Engineer: The target is a phage protein from Hyphomicrobiales, possibly a single domain of it: MIEVQRVGEGDPLDFEVVVREGESETRHRVTMSDVKSKQLTAGKHTPERCLEAAFRFLLDREPKESILARFDMSVISRYFPEFEQELPRYLSRL

The starting nanobody, numbered sequentially along its chain, is: QVQLQESGGGLVQAGGSLRLSCAASGNILSKHQVGWYRQAPGKEREFVAAISSDGSTYYADSVKGRFTISRDNAKNTVYLQMNSLKPEDTAVYYCASGFGRYWGQGTQVTVSS

Folding the sequences together gives this model.
Amino acid sequence: MIEVQRVGEGDPLDFEVVVREGESETRHRVTMSDVKSKQLTAGKHTPERCLEAAFRFLLDREPKESILARFDMSVISRYFPEFEQELPRYLSRL
Amino acid sequence: QVQLQESGGGLVQAGGSLRLSCAASGNILSKHQVGWYRQAPGKEREFVAAISSDGSTYYADSVKGRFTISRDNAKNTVYLQMNSLKPEDTAVYYCASGFGRYWGQGTQVTVSS
Repeated sequence: MIEVQRVGEGDPLDFEVVVREGESETRHRVTMSDVKSKQLTAGKHTPERCLEAAFRFLLDREPKESILARFDMSVISRYFPEFEQELPRYLSRL
Repeated sequence: QVQLQESGGGLVQAGGSLRLSCAASGNILSKHQVGWYRQAPGKEREFVAAISSDGSTYYADSVKGRFTISRDNAKNTVYLQMNSLKPEDTAVYYCASGFGRYWGQGTQVTVSS
């Protein structure tokens, strides 16, 4: 279960993401520029949906404990170069 | 605890081949994407290739068709087969996993002209 909450105002957008699996949870602080959000979603989804899709992408590839505690969305492509190519698939499943 | 150890680096002539190994501790390959990265002197570290837990592979454009990433889950090891090596492939090669949390110590690859 993935919960996304906006925790700041301005640019970059600032979020807390909570990932829960049974009785364990991890918390992640994620930033994303408004421009990057629109780019990633082709303007068709909210930043919150973009983050939910991104975390589903990451969780297919990493346990929640290995996801960085703090990062900007642009960092994902550095380690997962397929991210932007694959993200639309995850957005369609929301 | 995840630990990664690279091996297989060395000196090779242009056009030659090398095979790098990334031995992992723990049950890393069933749960983590593993990638190879390289860093030449004075340059930023760059992505080379990755293999996901489901076996999907990804490559930097500069190495497509020359490099092949693979894994052996029984040996808990990821391999990078590097063919048609060029002097520009000279770098320290690192394997990494866990969204950049776990890194090996690196192995030097030197391609002479």

Analyst: Nothing here is measured in a lab; every structure and every effect is a computed prediction.

Engineer: What do Q33R in CDR1 and G100M in CDR3 do together?

Analyst: They give a predicted loss. In the parent, binder Gln33 hydrogen-bonds to target Arg61, Glu62 and Glu82 and rests against Phe80, while binder Gly100 only grazes target Tyr79. The mutant cannot be placed reliably, so its contacts are unknown. Arginine may clash with the target's like-charged Arg61, or methionine may lack room.

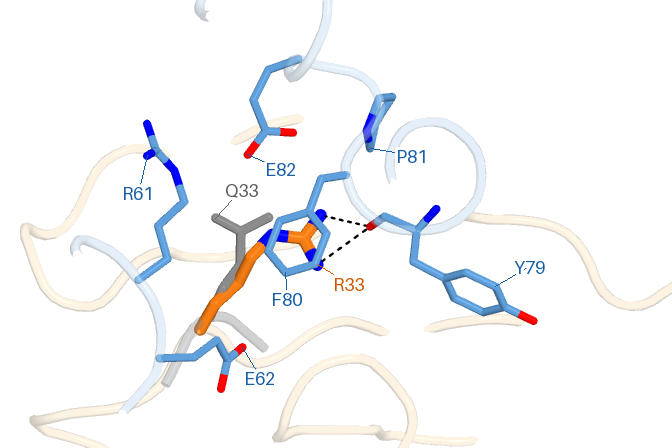
Q33R near target Arg61, Glu62, Phe80 and Glu82, with the old side chain gray, the new one orange and target residues blue. Dashes in these pictures mark polar contacts in a single prediction; the discussion ignores those that don't recur across predictions.

Engineer: What about Q33N with S52T and G98Q?

Analyst: That is a large predicted loss, with no dependable binding geometry. Asparagine keeps the amide of binder Gln33 but may be too short to reach the same partners. Binder Ser52 has no lasting contact and Gly98 just brushes target Glu62 and Ser66, yet neither of those mutations can be excused.

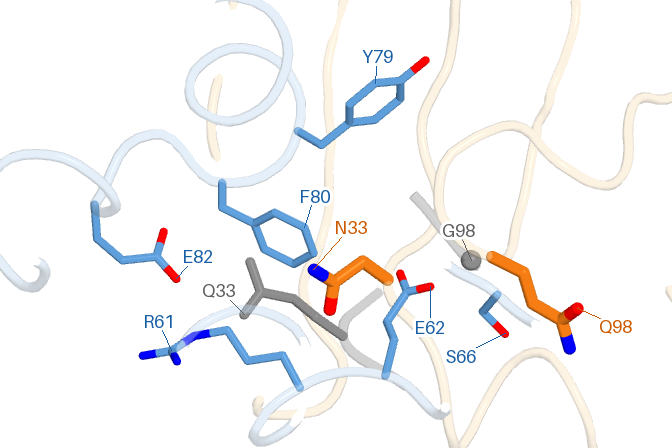
Q33N and G98Q with target Arg61, Glu62, Ser66 and Glu82.

Engineer: And R101Q alone, in CDR3?

Analyst: The prediction is essentially unchanged, so the parent stays. Binder Arg101 hydrogen-bonds to the backbone of target Glu65; glutamine bonds to the Ser66 backbone instead and leans on Leu68. Elsewhere, binder Phe99 loses target Val75 and binder Trp103 loses target Tyr79. A neutral polar side chain seems able to serve this backbone stretch too.

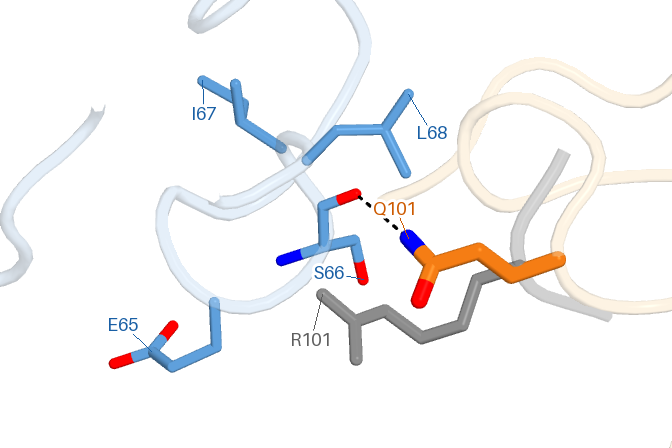
R101Q beside target Glu65, Ser66, Ile67 and Leu68.

Engineer: How does K31Q with G98I fare?

Analyst: It comes out as a predicted loss. Binder Lys31, in CDR1, lies against target Pro63, but the mutant's placement is too uncertain to say whether glutamine does. Isoleucine might sit poorly beside the target's polar Glu62 and Ser66, though the two effects cannot be separated.

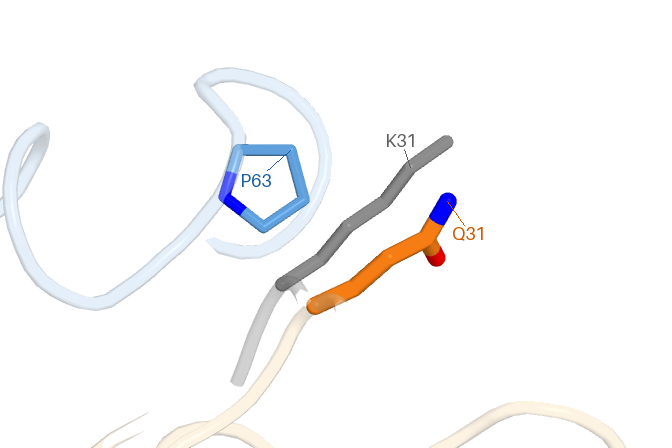
K31Q next to target Pro63.

Engineer: What happens with just Y58L, in CDR2?

Analyst: A predicted loss follows. The ring of binder Tyr58 lies against target Glu82, and with leucine the complex has no trustworthy arrangement. Leucine lacks both the flat ring and the hydroxyl, so hydrophobic bulk alone is apparently insufficient here.

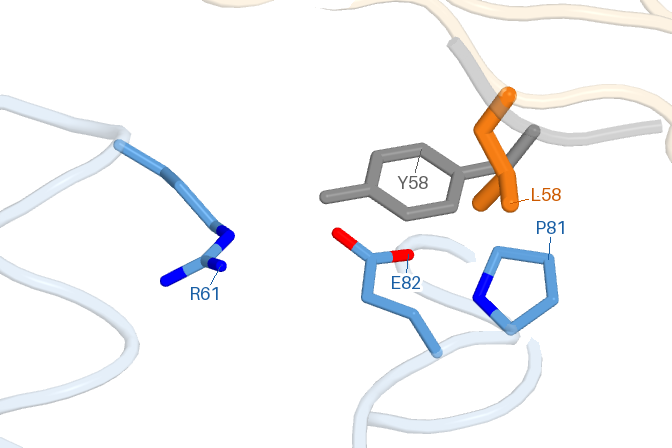
Y58L among target Arg61, Pro81 and Glu82.

Engineer: And Y58F together with S97E?

Analyst: This pair is also a predicted loss, its docking unresolved. Phenylalanine keeps the ring that meets target Glu82 but drops the hydroxyl. Binder Ser97 skims target Glu62, so a glutamate there could bring like charges together. Either might be responsible.

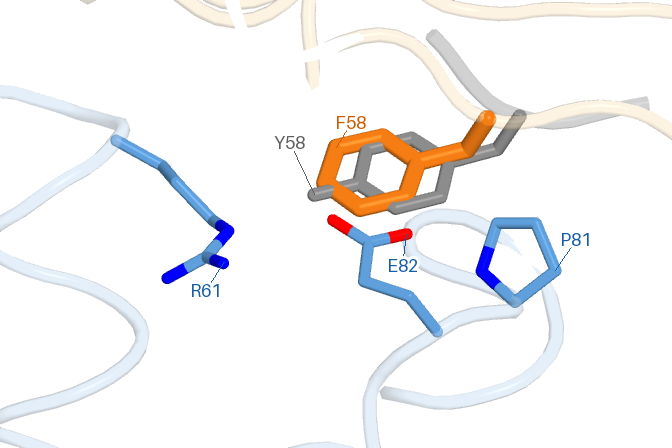
Y58F among target Arg61, Pro81 and Glu82.

Engineer: What does F99R do in CDR3?

Analyst: It causes a large predicted loss. Binder Phe99 nestles in a hydrophobic pocket formed by target Leu58, Ile67, Leu68, Phe71, Val75, Ile76, Tyr79 and Phe80. With arginine, no credible complex emerges. The likely reason is the cost of burying a charge among these oily side chains.

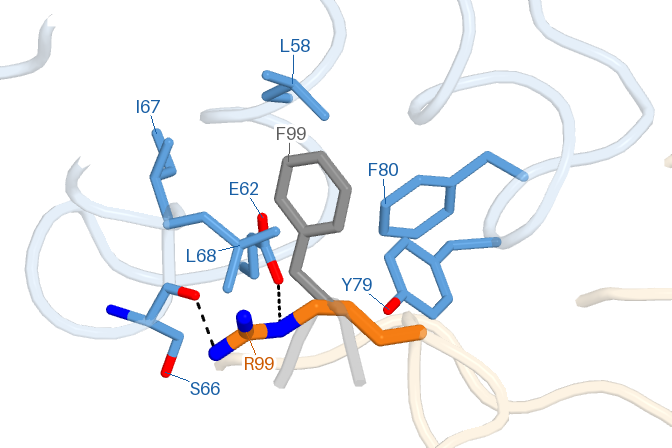
F99R with target Leu58, Ile67, Leu68, Tyr79 and Phe80.

Engineer: How about H32R, S53R and F99V combined?

Analyst: The predicted loss is large, and the mutant's position is uncertain. Binder His32 hydrogen-bonds to target Glu62 and touches Pro63, a fit arginine may disturb. Valine may underfill the pocket, while binder Ser53 hardly reaches target Asp60. The blame cannot be divided.

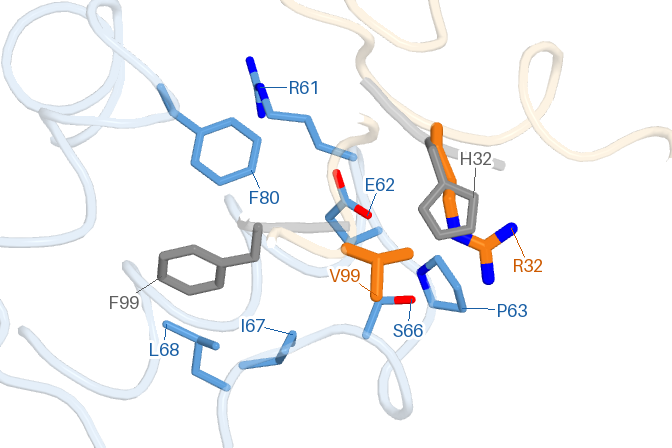
F99V and H32R laid onto the parent's pose, near target Glu62, Pro63, Ile67, Leu68 and Phe80.

Engineer: And S53R by itself?

Analyst: That brings a predicted gain and becomes the parent. Binder Arg53 reaches from CDR2 to hydrogen-bond with the backbone of target Leu59 and Asp60, and lies along Arg61 and Glu62. Its length and positive charge plausibly suit this acidic helix end. Binder Phe99 also shifts, meeting target Ser66 and leaving Phe71 and Val75. The previous mutant's trouble therefore probably lies with H32R or F99V.

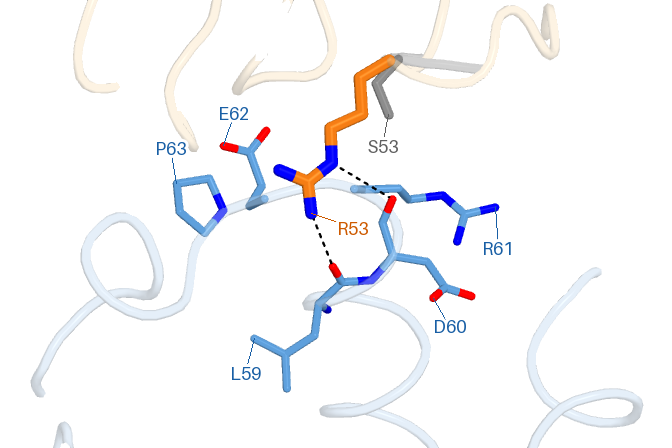
S53R beside target Leu59, Asp60, Arg61 and Glu62.

Engineer: On that parent, what do H32I and Y58H do?

Analyst: They produce a large predicted loss, leaving no reliable view of the interface. In this parent, binder His32 hydrogen-bonds to target Glu62 and Ser66, which an isoleucine side chain cannot do. Binder Tyr58 bonds to target Arg61 and touches Glu82, and the shorter histidine may not manage both.

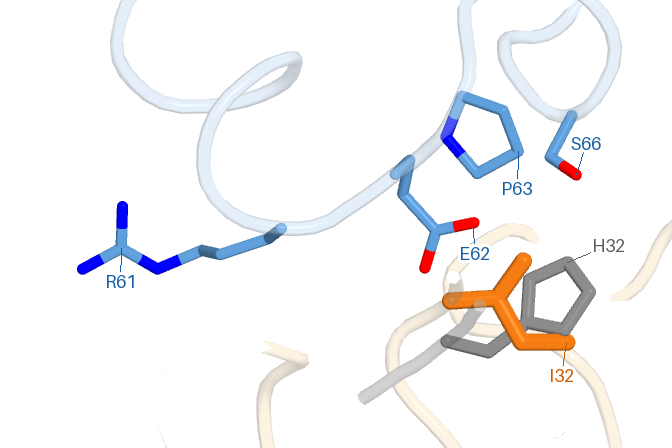
H32I near target Arg61, Glu62, Pro63 and Ser66.

Engineer: What comes of R53S, D54S and F99M?

Analyst: Together they are a predicted gain, and all three carry forward. Binder Met99 keeps target Leu58, Ile67, Leu68 and Phe80, adding Phe71 while giving up Ser66 and Tyr79. Binder Arg101 gains backbone bonds to target Glu65 and Ile67. Against that, the Arg53 contacts vanish, binder His32 loses its bond to target Glu62, and neither new serine holds a steady contact. Flexible methionine may fit the pocket better, but its effect is not isolated.

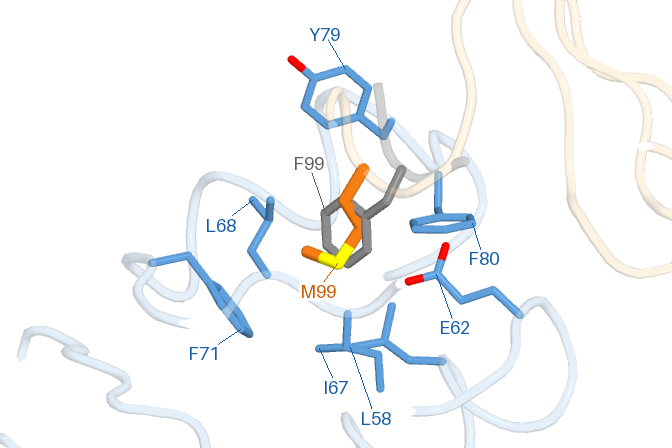
F99M with target Leu58, Ile67, Leu68, Phe71 and Phe80.

Engineer: What about H32N with G98E?

Analyst: Another predicted gain makes this mutant the parent. Binder Asn32 hydrogen-bonds to both target Glu62 and Ser66, where histidine bonds only to Ser66, though it gives up Pro63. Binder Glu98 turns glycine's faint contact with target Ser66 into a hydrogen bond. Binder Gln33 rearranges, trading its bonds to target Arg61 and Glu82 for ones to Glu62 and Tyr79. The gain may reflect a better-matched polar network, with the credit shared.

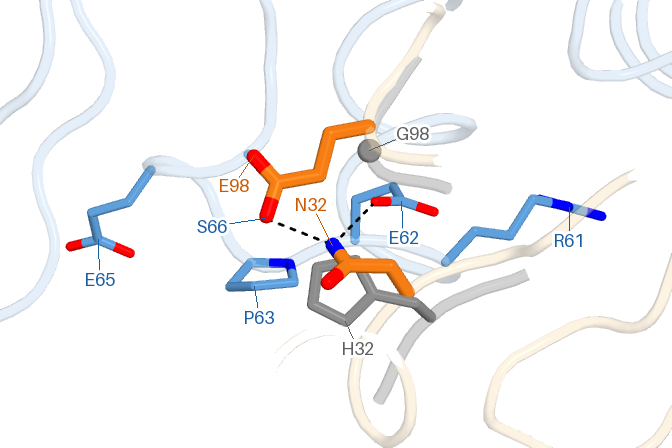
H32N and G98E around target Glu62, Pro63, Glu65 and Ser66.

Engineer: How do S53Y, M99I and G100Y turn out?

Analyst: They amount to a large predicted loss, without a convincing bound structure. Isoleucine branches near the backbone and may not enter the pocket as binder Met99 does. The tyrosines add bulk where binder Ser53 and Gly100 only graze target Arg61 and Tyr79, respectively. Any of these could spoil the fit.

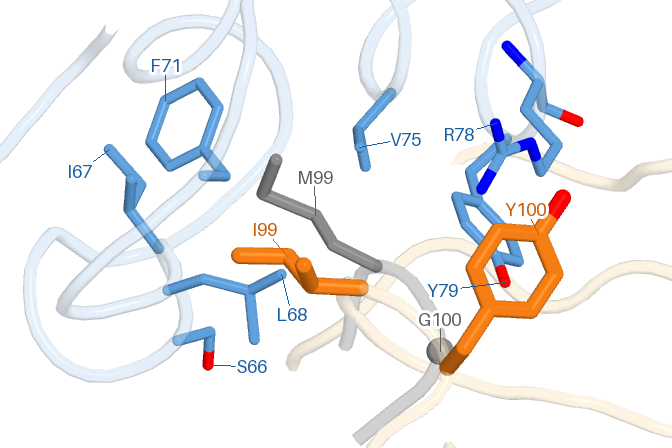
M99I and G100Y laid onto the parent's pose, near target Ile67, Leu68, Phe71 and Tyr79.

Engineer: And I28T with S53R?

Analyst: The result is a predicted gain, and both join the parent. Binder Arg53 again bonds to the backbone of target Leu59 and Asp60 and lies along Arg61 and Glu62. Binder position 28, in CDR1, makes no lasting contact as either residue. Arginine is the likelier contributor, given its earlier effect alone.

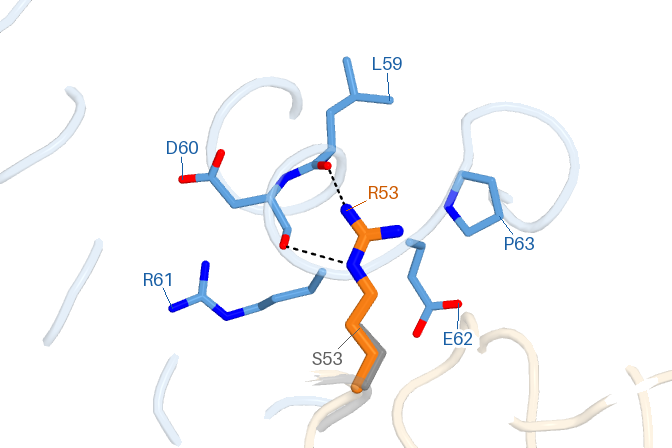
S53R with target Leu59, Asp60, Arg61, Glu62 and Pro63.

Engineer: What do N32Q and E98D do?

Analyst: They lead to a predicted loss. Binder Gln32 loses asparagine's hydrogen bonds to target Glu62 and Ser66, whereas binder Asp98 keeps its bond to Ser66. Binder Lys31 also leaves target Pro63, and binder Arg101 releases the target's Ser66 backbone. The contacts point toward the longer amide fitting poorly, though they do not clear aspartate.

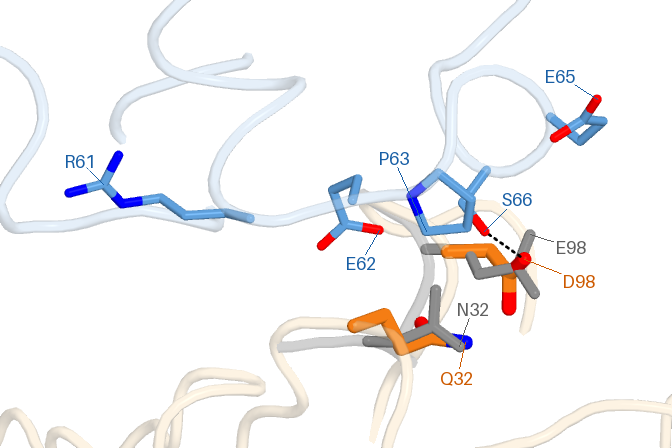
E98D and N32Q around target Arg61, Glu62, Pro63 and Ser66.

Engineer: What about Y58H paired with E98T?

Analyst: Here the predicted loss is large. Binder His58 gains a hydrogen bond to target Glu82 but loses tyrosine's contact with Pro81. Binder Thr98 still touches target Ser66 without bonding to it, and binder Arg101 loses its bond there too. A new hydrogen bond apparently cannot offset the weakened hold on both sites.

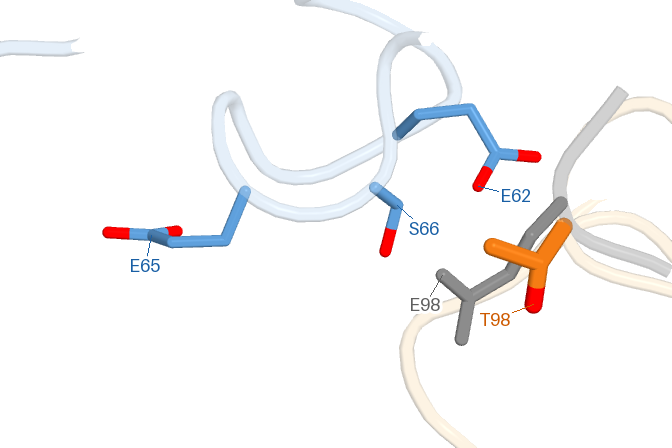
E98T near target Glu62, Glu65 and Ser66.

Engineer: And K31N on its own?

Analyst: It is predicted to be about neutral, so the parent keeps lysine. Binder Asn31 rests against target Pro63 just as Lys31 does, suggesting that this contact needs neither length nor charge.

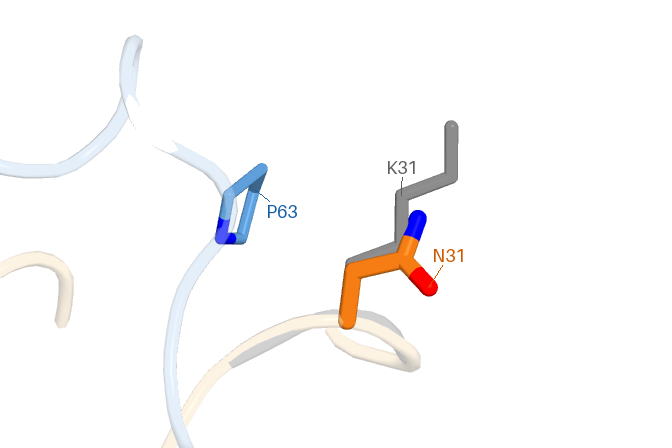
K31N next to target Pro63.

Engineer: How does R53G with G100D fare?

Analyst: It shows a large predicted loss. Binder Gly53 forfeits arginine's hold on target Leu59 through Glu62, and binder Arg101 loses its bond to target Ser66. Binder Asp100 and Met99 both gain contact with target Tyr79. Since earlier parents manage with serine at 53, the added charge or the changed loop flexibility probably matters too.

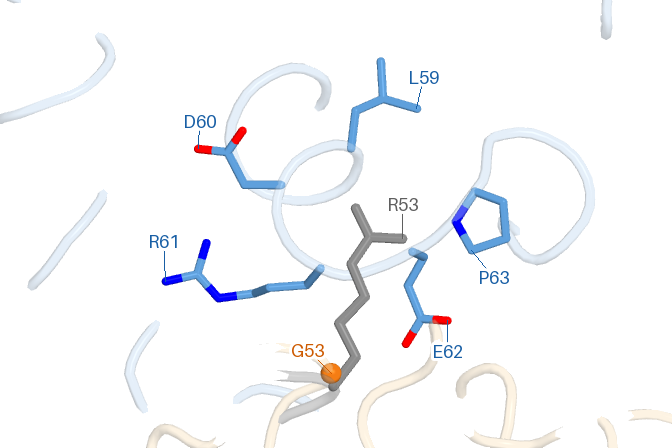
R53G beside target Leu59, Asp60, Arg61 and Glu62.

Engineer: What happens with Y58F and E98G?

Analyst: The pair gives a predicted loss. Binder Phe58 retains tyrosine's contacts with target Pro81 and Glu82, but binder Gly98 cannot keep glutamate's hydrogen bond to target Ser66, although binder Arg101 now leans on that serine. The missing bond is the visible explanation; the missing hydroxyl may also count.

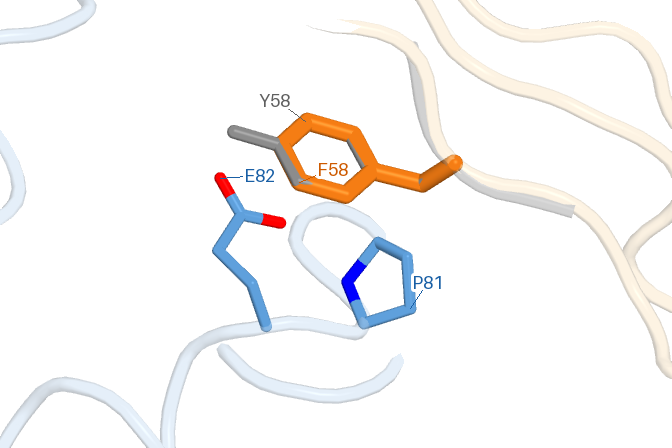
Y58F beside target Pro81 and Glu82.

Engineer: Which design is best overall?

Analyst: The one carrying I28T, H32N, S53R, D54S, G98E and F99M. It is a large predicted gain over the start, with a confidently modelled interface: QVQLQESGGGLVQAGGSLRLSCAASGNTLSKNQVGWYRQAPGKEREFVAAISRSGSTYYADSVKGRFTISRDNAKNTVYLQMNSLKPEDTAVYYCASEMGRYWGQGTQVTVSS

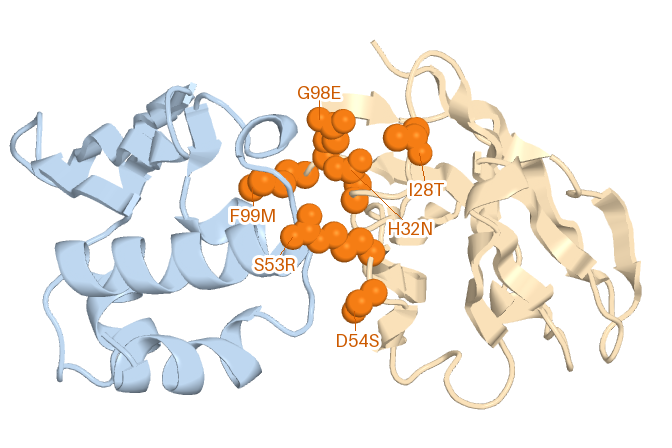
The final complex, target pale blue and binder pale orange, with side chains that differ from the start as orange spheres.

Engineer: So what does this target want from a binder?

Analyst: The predictions favor a hydrophobic anchor surrounded by well-matched polar contacts. Binder position 99 fills the pocket at target Ile67, Leu68, Phe71 and Phe80, with methionine in the best design and phenylalanine also workable. Arginine is disfavored there, and valine and isoleucine appear only in losing combinations.

Around the anchor, they favor binder Arg53 for the target's Leu59 and Asp60 backbone, Asn32 for target Glu62 and Ser66, and Glu98 for target Ser66, though the latter pair's benefit is seen only jointly. Binder Gln33 meets target Glu62, Tyr79 and Phe80, and binder Tyr58 covers target Pro81 and Glu82. In the binder's framework, Tyr37 and Trp103 support target Tyr79, and Phe47 meets target Pro81.

Binder position 31 tolerates asparagine, and 101, which bonds to the target's backbone from Glu65 to Ile67, tolerates glutamine in the starting design. The predictions favor leaving binder Gln33, Tyr58 and Gly100 alone: every mutant that changes one is a predicted loss, although most also carry other mutations.